Student: The target is an IS6 family transposase from the Bacillus cereus group: MKYFKGNQFKQNIILIAVGYYCRFSLSYRDVSETLKECGVSVHPTTVIHWVHEYGNLIYQMWKKKDKSTDLLGI

The starting antibody Fv, with its heavy chain (HC) and light chain (LC) each numbered sequentially, is: VH: QVQLQESGPGLVKPSETLSLTCTVSGGLVRFSIWSWIRQPPGKGLEWIGYIDFFETPNYNPSLKSRVTISVDTAKNQFSLNLNSVTAADTAVYYCARIKVIFTESDTGTRTFSVWGQGTPVTVSS VL: DIVMTQSPLSLPVTPGEPASMSCRSSQSLEDDDGDNFLDWYLQKPGQSPQLLIYLASNRASGVSDRFSGSGSGTNFTLKISRVEAEDVGVYYCMQHYDDPPTFGPGTKVDIK

Co-folded model of the target and the binder:
């Protein structure tokens, strides 16, 4: 899958952030605060960008029940 | 407020496996990125590897054939195994938490923000 | 691997005076967006390392404004505006532009 450009490290963080937003009805601010507890400092506007850029892709992945959702520990 | 504490034997015989554990308090081991770093006597620091949220490890190529990093969520710990040790593996071993800071340019750091106190390990007969 | 070098390796200082040290990398640490993937750590005697500066110039939380980092590409500087006795220790730069992350050999800061 080439949609997550950059290293796997950043891709995993984006996957978690968008997953929290989409599955748990968290605000962008709530996602940012949740990630802060995980040692990830990110501004809510960056989370907005990730959701807009990657949200549809990740939603399609979840509709197919692929291994990505298992990796979120849900 | 996350705190880290290394534990394990201080003396290991050559050719054996070095096994260390890092106990995490003030946070959950599952939801962070964890690293091991070592410091040979009188020398600088060497990164060993890290393990991410998905328990996917990334190892220093110089050690990759001998190293395993793993997580035990039940004990809230992560661990280092280094096989087939020699005198060159004598060092102080640190566990650390990686902090990722995204700047305005949407790039993230791999910064070691919290360190354990370190545990000395000697490889000797 | 990206090789990191530091100078001087030993830096005697006088309390109240400024101090400066440098770090150099074998490759540019600057990405396409202009961020430099260089951090500075201080290891005080008998202690584990602690983060001072991330991304070349940003002070970590709780770090005195006496510390400042600058530089780009392959050449980086850490400055202490007024040295205090508690600043004694070994200062390491570290790159995390490419894997594996690598550290410099350190600059040992001691009181004269």
């Amino acid at each position: 899958m080439k949609y997550f450009k950059g290293n796997q490290f950043k891709q995993n963080i984006i996957l978690i952030a968008v997953g929290y937003y989409c599955r748990f009805s968290l605000s962008y601010r709530d996602v940012s605060e949740t990630l802060k507890e995980c040692g990830v400092s990110v501004h809510p506007t960056t989370v907005i960008h990730w959701v807009h850029e990657y949200g549809n892709l990740i939603y399609q992945m979840w509709k197919k029940k692929d291994k990505s959702t298992d990796l979120l520990g849900i | 407020q996350v705190q880290l504490q290394e534990s394990g034997p201080g003396l290991v015989k050559p050719s054996e496996t070095l096994s260390l554990t890092c106990t995490v308090s003030g946070g959950l081991v599952r939801f962070s990125i964890w690293s091991w770093i070592r410091q040979p006597p009188g020398k600088g620091l060497e990164w060993i590897g890290y393990i991410d949220f998905f328990e996917t490890p990334n190892y220093n190529p110089s050690l990759k054939s001998r190293v395993t990093i793993s997580v035990d969520t039940a004990k809230n710990q992560f661990s280092l195994n280094l096989n087939s040790v020699t005198a060159a593996d004598t060092a102080v071993y640190y566990c650390a938490r990686i902090k990722v800071i995204f700047t305005e340019s949407d790039t993230g750091t791999r910064t070691f923000s919290v360190w354990g106190q370190g545990t000395p390990v000697t490889v000797s007969s | 691997d990206i090789v990191m070098t530091q100078s001087p390796l030993s830096l005697p200082v006088t309390p109240g005076e400024p101090a400066s040290m440098s770090c150099r990398s074998s490759q540019s640490l600057e990405d396409d967006d202009g961020d430099n993937f260089l951090d500075w750590y201080l290891q005080k005697p008998g202690q584990s390392p602690q983060l001072l500066i991330y991304l070349a110039s940003n002070r970590a939380s709780g770090v005195s404004d006496r510390f400042s980092g600058s530089g780009s590409g392959t050449n980086f500087t850490l400055k202490i505006s007024r040295v205090e006795a508690e600043d004694v220790g070994v200062y390491y730069c570290m790159q995390h532009y490419d894997d594996p992350p690598t550290f410099g050999p350190g600059t040992k800061v001691d009181i004269k």

Where is the site?

Tutor: It covers parts of target Asn7 to Ile16 and Lys36 to Trp50, including a loop from Gly39 to His43. All structures and outcomes here are computed, not measured.

Student: The first step combines HC p.Leu28Ser in CDR-H1 with p.Lys99Glu, p.Val100Thr and p.Gly108Glu in CDR-H3. The start has no reliable placement, so the old contacts are unknown. Does this help, hurt or do neither?

Tutor: It is predicted to help, and becomes the current lead. HC Thr100 rests against target Phe9 and forms backbone hydrogen bonds with Gly39 and Ser41. HC Glu99 also hydrogen-bonds to target Ser41, HC Glu108 grazes target Phe9 and Lys10, and HC Ser28 makes no lasting contact. Pairing backbones may anchor CDR-H3, but no single swap can take the credit.

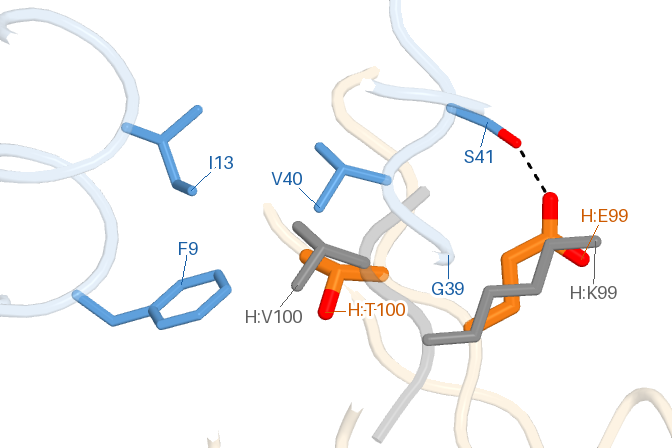
HC p.Val100Thr and p.Lys99Glu are shown with target Phe9, Gly39 and Ser41, with old side chains gray, new ones orange and target residues blue. Throughout, dashed lines are the polar contacts of just the one model drawn; the discussion ignores those that don't recur across predictions.

Student: HC Thr100 has those contacts, and HC Ile101 leans on target Ser41. Would p.Thr100Gly with p.Ile101Leu make the complex more or less stable?

Tutor: Far less stable, the predictions say, with no dependable pose. Glycine may loosen the paired backbone, and both swaps remove beta-branching, which favors extended chains.

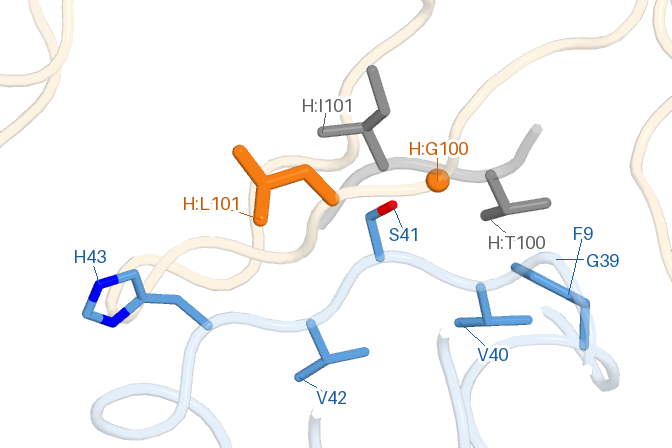
HC p.Thr100Gly and p.Ile101Leu appear with target Phe9 and Gly39 to His43.

Student: Next come HC p.Phe53Glu, p.Thr100Ala, p.Phe102Ile and p.Arg110Tyr. HC Phe53 in CDR-H2 and Thr100 touch target Phe9, which HC Arg110 skims. HC Phe102 lies against target Lys10, Val40, Val42 and Trp50, pairing backbones with Ser41. Does binding rise?

Tutor: No, predicted binding falls, and placement becomes uncertain. Losing both phenyl rings probably costs nonpolar contact, though the swaps cannot be separated.

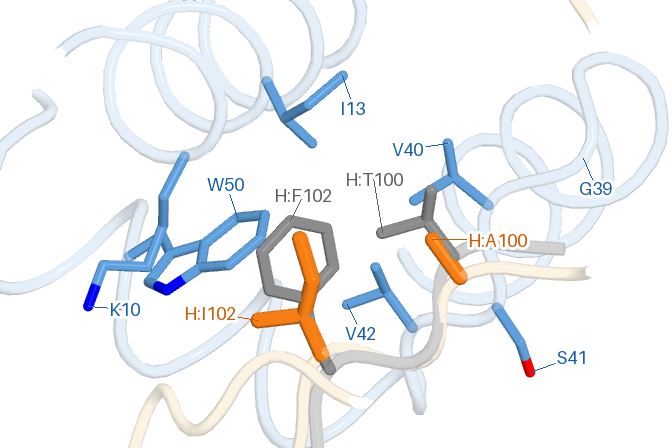
HC p.Phe102Ile and p.Thr100Ala are drawn with target Lys10, Val40, Val42 and Trp50.

Student: From the same contacts, true or false: HC p.Phe102Leu with p.Arg110Tyr changes binding very little?

Tutor: False; modelled binding deteriorates sharply, and no clear pose emerges. Leucine may fill the space beside target Trp50 less well than a flat ring, but HC Tyr110 is present in both this variant and the previous one and could share the blame.

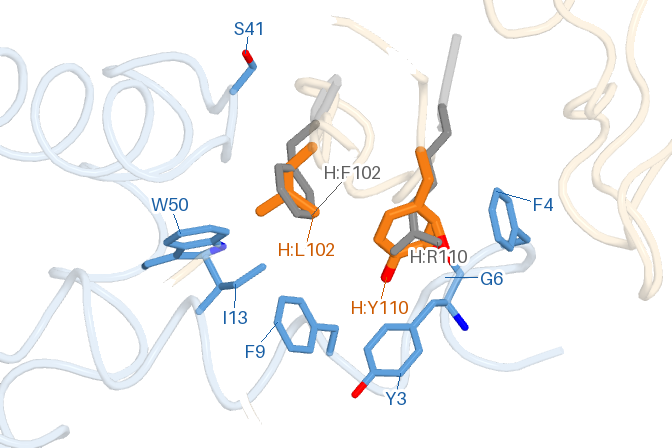
HC p.Phe102Leu and p.Arg110Tyr are shown with target Phe9, Ile13, Ser41 and Trp50.

Student: HC Ile33 in CDR-H1 presses on target Phe9. Does p.Ile33Ser disrupt association?

Tutor: No, predicted association is promoted, making this the current lead. HC Ser33 only brushes target Phe9, while HC Asp52 now meets that ring and HC Phe53 gains target Ile13 and Cys38. The smaller side chain seems to let CDR-H2 settle closer.

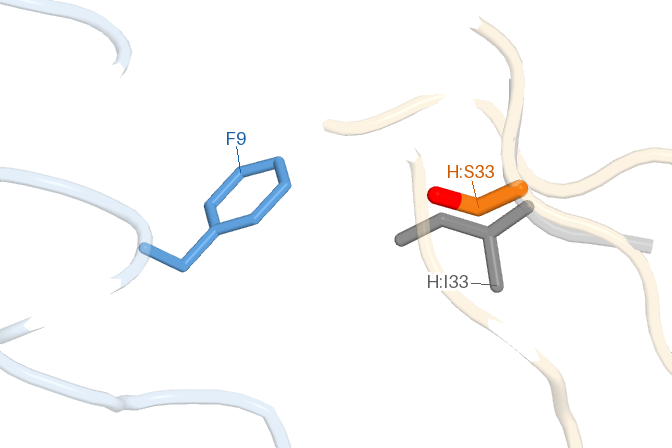
HC p.Ile33Ser is drawn with target Phe9.

Student: HC Asp52 now sits against target Phe9. How would you rate p.Asp52Glu?

Tutor: It hurts badly in the predictions, leaving the pose unresolved. The charge is unchanged, so the extra methylene probably does not fit here.

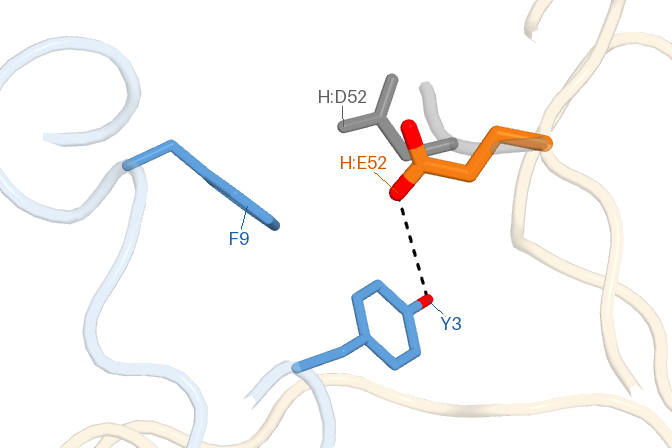
HC p.Asp52Glu appears with target Tyr3 and Phe9.

Student: HC Phe31 covers target Cys38, while LC Asp33 in CDR-L1 has no regular contact. What happens to stability with HC p.Phe31Glu and LC p.Asp33Gln?

Tutor: The complex is expected to be less stable. HC Glu31 still reaches target Cys38, but HC Ser32 loses its hydrogen bond to that residue's backbone. A carboxylate may sit poorly beside target Glu37, although the LC swap could also matter.

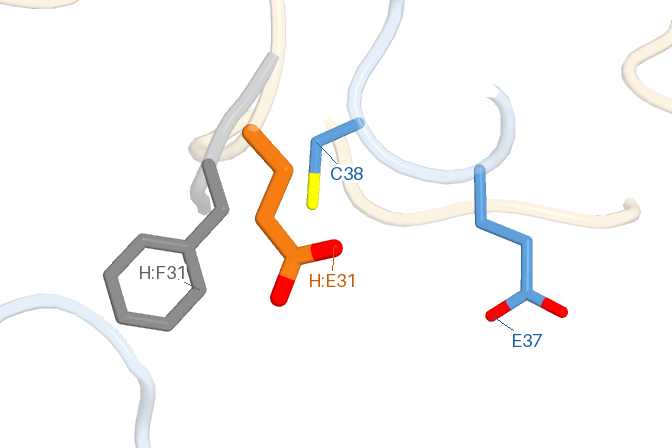
HC p.Phe31Glu is shown with target Glu37 and Cys38.

Student: HC Thr100 holds target Phe9, Gly39 and Ser41, whereas HC Thr107 has no stable contact. Does binding rise after p.Thr100Gln and p.Thr107Trp?

Tutor: No, computed binding falls steeply, without a trustworthy pose. Long, unbranched glutamine may suit the paired backbone poorly, or the bulky tryptophan may distort the loop.

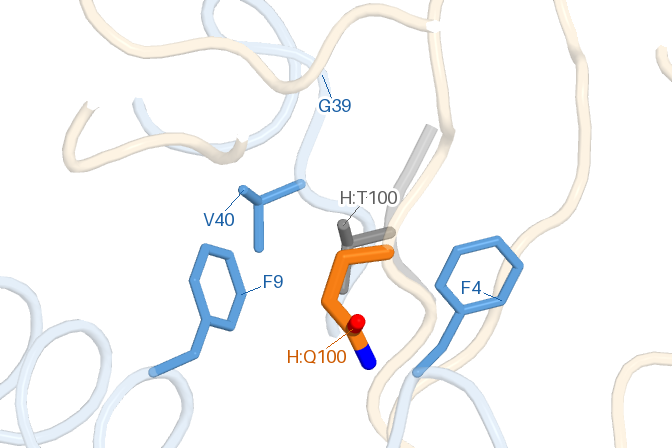
HC p.Thr100Gln is overlaid on the earlier design's pose, with target Phe9, Gly39 and Val40.

Student: LC Phe37 in CDR-L1 rests on target Lys2. True or false: p.Phe37Val makes little difference?

Tutor: True, as predicted, and the current lead stays. LC Val37 has no persistent contact, so touching the target's N-terminus appears dispensable.

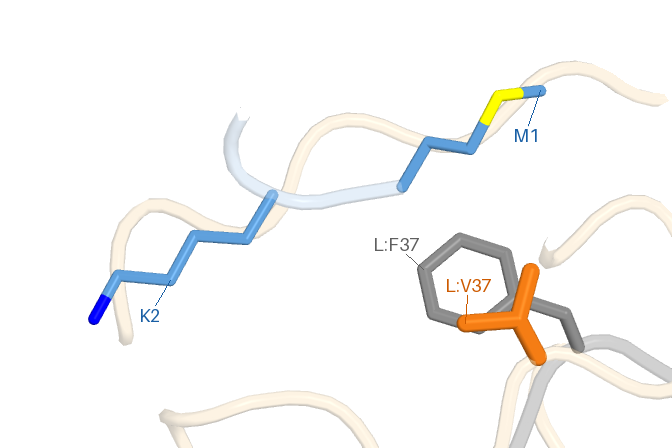
LC p.Phe37Val is drawn with target Met1 and Lys2.

Student: HC Ser33 lightly touches target Phe9. Does p.Ser33Lys disrupt association?

Tutor: Yes, severely in the model, which finds no convincing placement. Lysine brings length and charge, and since serine also beats isoleucine, this position seems to need something small.

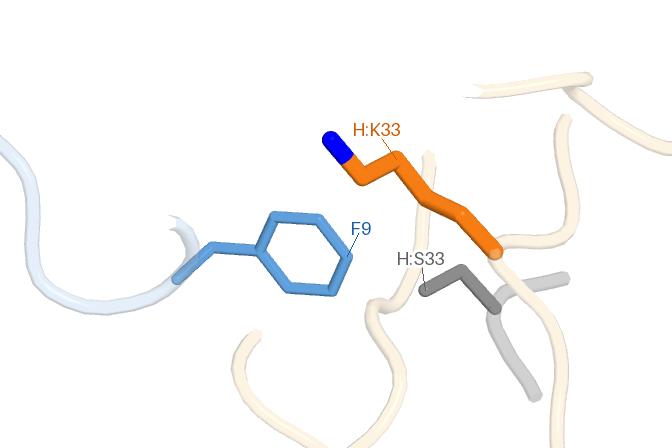
HC p.Ser33Lys appears with target Phe9.

Student: HC Phe53 contacts target Phe9, Ile13, Ile16, Cys38 and Val40. LC Pro100 in CDR-L3 stays clear. Do HC p.Phe53Leu and LC p.Pro100Leu together help or hurt?

Tutor: They are predicted to help, and both enter the current lead. HC Leu53 keeps only target Phe9, and LC Leu100 stays clear too. HC Glu108 gains a hydrogen bond to target Asn7, while HC Ser32 loses its bond to target Cys38. Leucine preserves a nonpolar surface, but these contacts do not readily explain the gain.

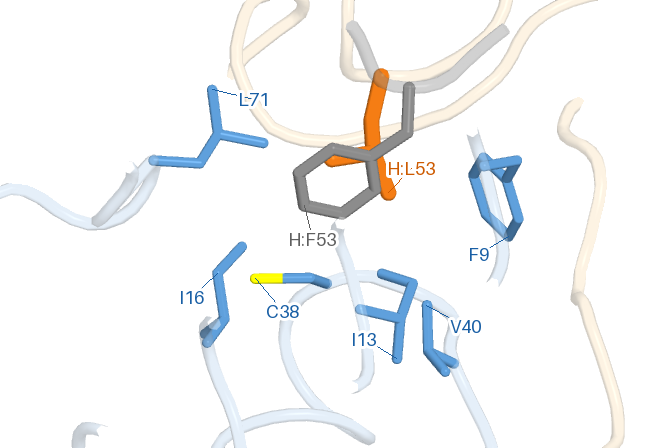
HC p.Phe53Leu is shown with target Phe9, Ile13, Ile16, Cys38 and Val40.

Student: HC Phe102 nestles among target Lys10, Ile13, Val40, Val42 and Trp50, with backbone bonding to Ser41. Would p.Phe102Trp make the complex more or less stable?

Tutor: Much less stable, by prediction. HC Trp102 keeps those contacts and adds target Phe9. HC Leu53, Thr100 and Glu108 also gain target Ile13, Val40 and Lys10, respectively. The contacts alone do not explain the drop; perhaps the larger ring strains the fit.

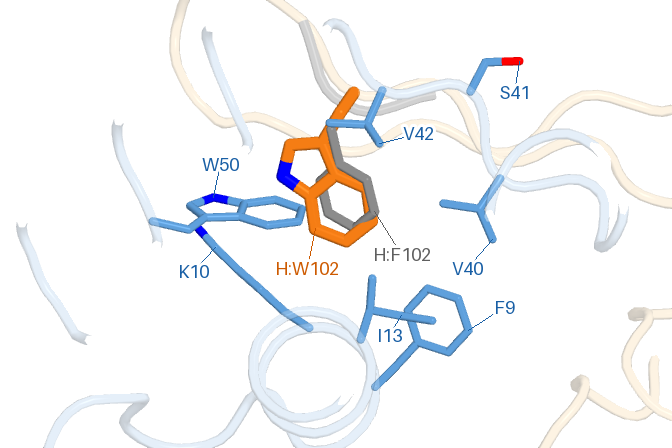
HC p.Phe102Trp is drawn with target Phe9, Lys10, Ile13, Val40, Val42 and Trp50.

Student: HC Leu53 touches target Phe9, and HC Glu99 hydrogen-bonds to target Ser41. Does binding rise with p.Leu53Ile and p.Glu99Leu?

Tutor: No, it is expected to fall a long way, and the pose becomes doubtful. Leucine cannot replace glutamate's side-chain hydrogen bond, and isoleucine's branching may fit differently; either could be responsible.

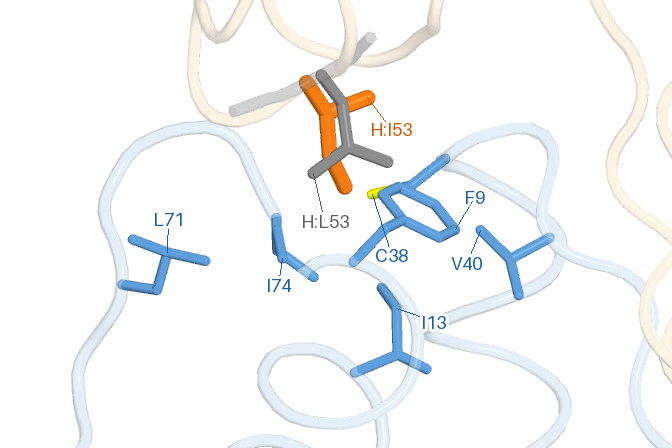
HC p.Leu53Ile appears with target Phe9, Ile13, Cys38 and Val40.

Student: Neither HC Glu55 in CDR-H2 nor LC Pro101 in CDR-L3 keeps contact with the target. True or false: HC p.Glu55Arg with LC p.Pro101Phe hardly changes binding?

Tutor: False; predicted binding improves, and this becomes the current lead. Neither new residue engages the target. HC Leu53 moves from target Phe9 to Cys38, and HC Glu104 gains target His43. HC Ile101 eases off target Ser41, and HC Asp106 loses a hydrogen bond involving backbone with target Lys10. The effect is presumably indirect, through loop shape or charge.

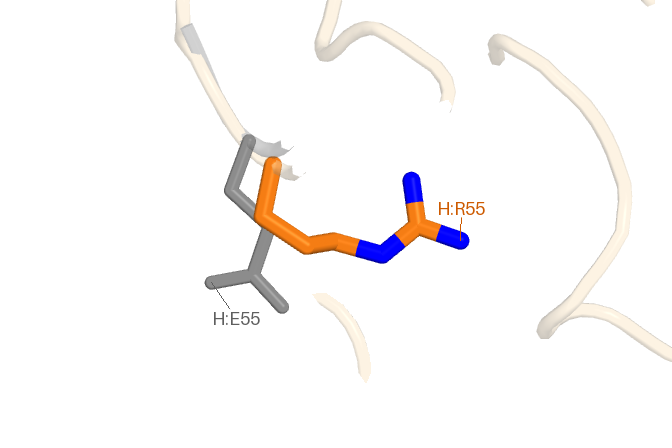
HC p.Glu55Arg is shown, with no target residue near enough to draw.

Student: HC Asp52 meets target Phe9 and HC Leu53 meets target Cys38, while LC Phe37 and Asp99 have no steady partners. Do HC p.Asp52Tyr and p.Leu53Ala, with LC p.Phe37Asp and p.Asp99Ala, disrupt association?

Tutor: Yes, greatly, according to the predictions, and no firm pose remains. Tyrosine may crowd HC position 52, as glutamate seems to, and alanine offers less nonpolar surface. The LC swaps may contribute too.

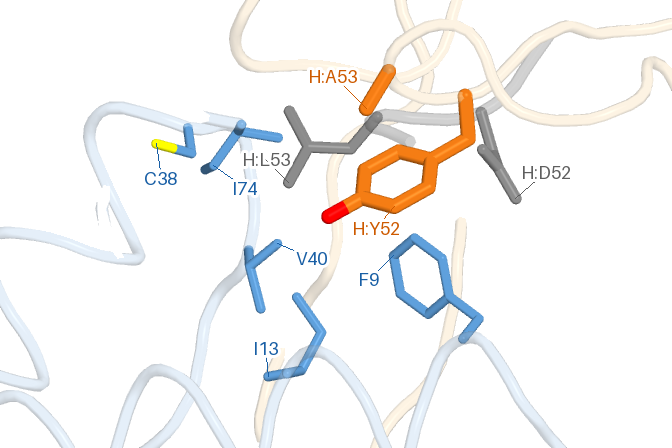
HC p.Leu53Ala and p.Asp52Tyr are overlaid on the earlier design's pose, with target Phe9, Ile13 and Cys38.

Student: HC Thr103 has a backbone-mediated hydrogen bond with target Thr46, and LC Asp31 makes no lasting contact. How do HC p.Thr103Leu and LC p.Asp31Thr rate?

Tutor: Neutral in the predictions, so neither is kept. HC Leu103 just grazes target Thr46, and LC Thr31 stays away. HC Ile101 and Asp106 regain their contacts with target Ser41 and Lys10, while HC Glu104 loses target His43. These changes may offset one another.

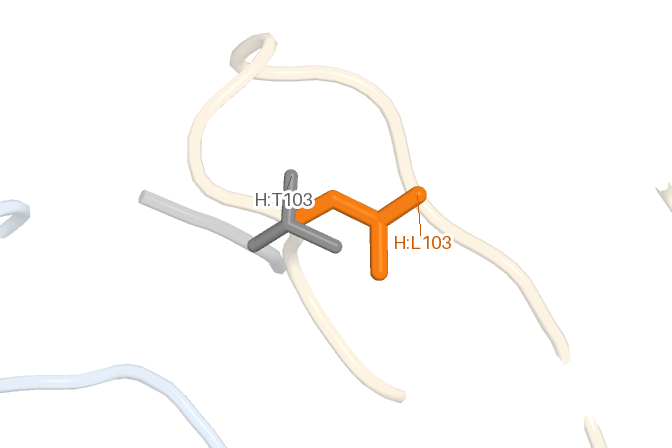
HC p.Thr103Leu is drawn, with no target residue close enough to include.

Student: HC Glu99 now lies against target Ser41, and LC Asp33 remains unengaged. What do HC p.Glu99Gly and LC p.Asp33Glu do to stability?

Tutor: The modelled complex is far less stable. HC Gly99 merely skims target Gly39, and LC Glu33 is unengaged. HC Leu53, Thr100 and Ile101 gain target Leu72, Val40 and Ser41, respectively, to no avail. As with leucine at HC position 99, losing the polar side chain is a plausible but unisolated cause.

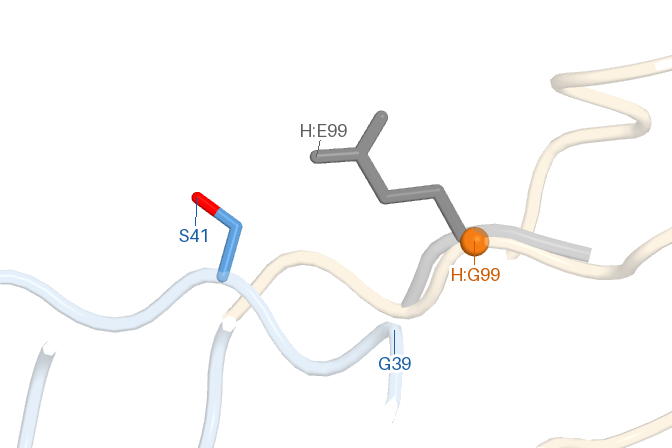
HC p.Glu99Gly appears with target Gly39 and Ser41.

Student: HC Ser32 brushes target Cys38 and Gly39, HC Arg97 skims target Lys36 to Gly39, and HC Ile101 grazes target Ser41. HC Thr100 holds target Phe9, Gly39 and Ser41. Does binding rise after p.Ser32Thr, p.Arg97Gln, p.Thr100Ile and p.Ile101Thr?

Tutor: No, predicted binding drops heavily. HC Thr32 and Thr101 sit closer to their partners, and HC Ile100 keeps threonine's contacts while adding target Val40. HC Asp106 regains its bond to target Lys10. However, HC Gln97 loses contact, HC Leu53 leaves target Cys38, and HC Glu104 leaves target His43. Removing arginine's charge near target Glu37 or threonine's hydroxyl at HC position 100 may matter.

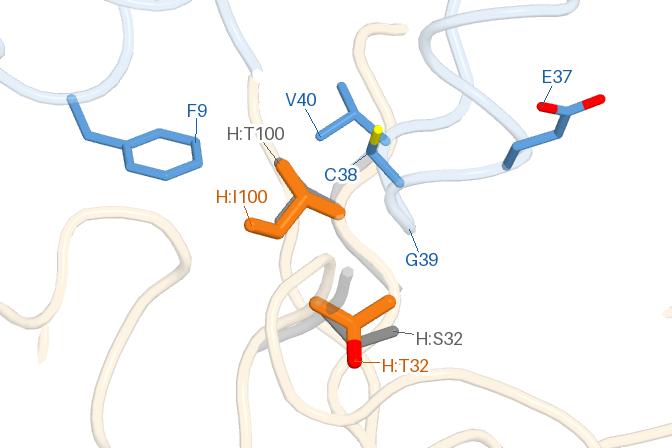
HC p.Thr100Ile and p.Ser32Thr are shown with target Phe9 and Glu37 to Val40.

Student: Which design comes out best?

Tutor: The one carrying HC p.Leu28Ser, p.Ile33Ser, p.Phe53Leu, p.Glu55Arg, p.Lys99Glu, p.Val100Thr and p.Gly108Glu, with LC p.Pro100Leu and p.Pro101Phe. It has a confidently modelled interface and is predicted to bind far better than the start: VH: QVQLQESGPGLVKPSETLSLTCTVSGGSVRFSSWSWIRQPPGKGLEWIGYIDLFRTPNYNPSLKSRVTISVDTAKNQFSLNLNSVTAADTAVYYCARIETIFTESDTETRTFSVWGQGTPVTVSS VL: DIVMTQSPLSLPVTPGEPASMSCRSSQSLEDDDGDNFLDWYLQKPGQSPQLLIYLASNRASGVSDRFSGSGSGTNFTLKISRVEAEDVGVYYCMQHYDDLFTFGPGTKVDIK

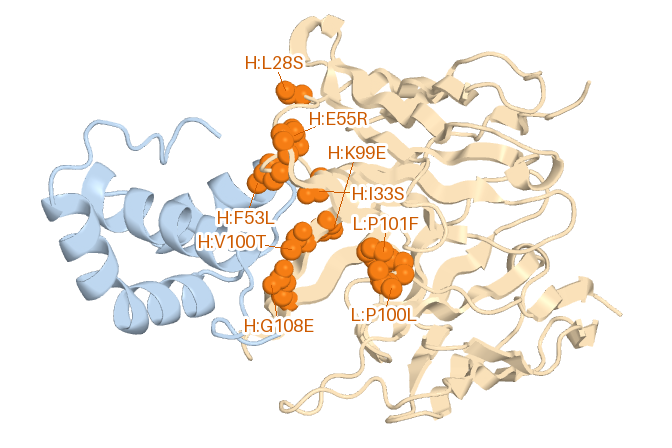
The whole final complex shows the target in pale blue, the binder in pale orange and side chains differing from the start as orange spheres.

Student: So what does this target want from a binder?

Tutor: The predictions favor an interface carried by HC, with CDR-H3 pairing its backbone with target Gly39 and Ser41 through HC Thr100 and Phe102. They favor small, branched, polar threonine at the first position, and a phenyl ring at the second, against target Lys10, Val40, Val42 and Trp50.

Acidic side chains border this core. HC Glu99 meets target Ser41, HC Glu104 meets target His43, and HC Glu108 hydrogen-bonds to target Asn7. HC Asp106 forms a salt bridge with target Lys10 and a hydrogen bond with Trp50. Nonpolar HC Phe31 and Leu53 cover target Cys38, and HC Phe54 covers target Phe9, Asn12, Ile13 and Ile16, although Phe54, Glu104 and Asp106 are never varied.

Single swaps argue for keeping HC Ser33 and Asp52 short beside target Phe9 and against enlarging HC Phe102. Combined swaps argue, less firmly, against making HC Phe102 aliphatic, replacing HC Glu99 or Thr100, or putting acids at HC positions 31 and 53. The predictions favor a good fit over simply adding contacts.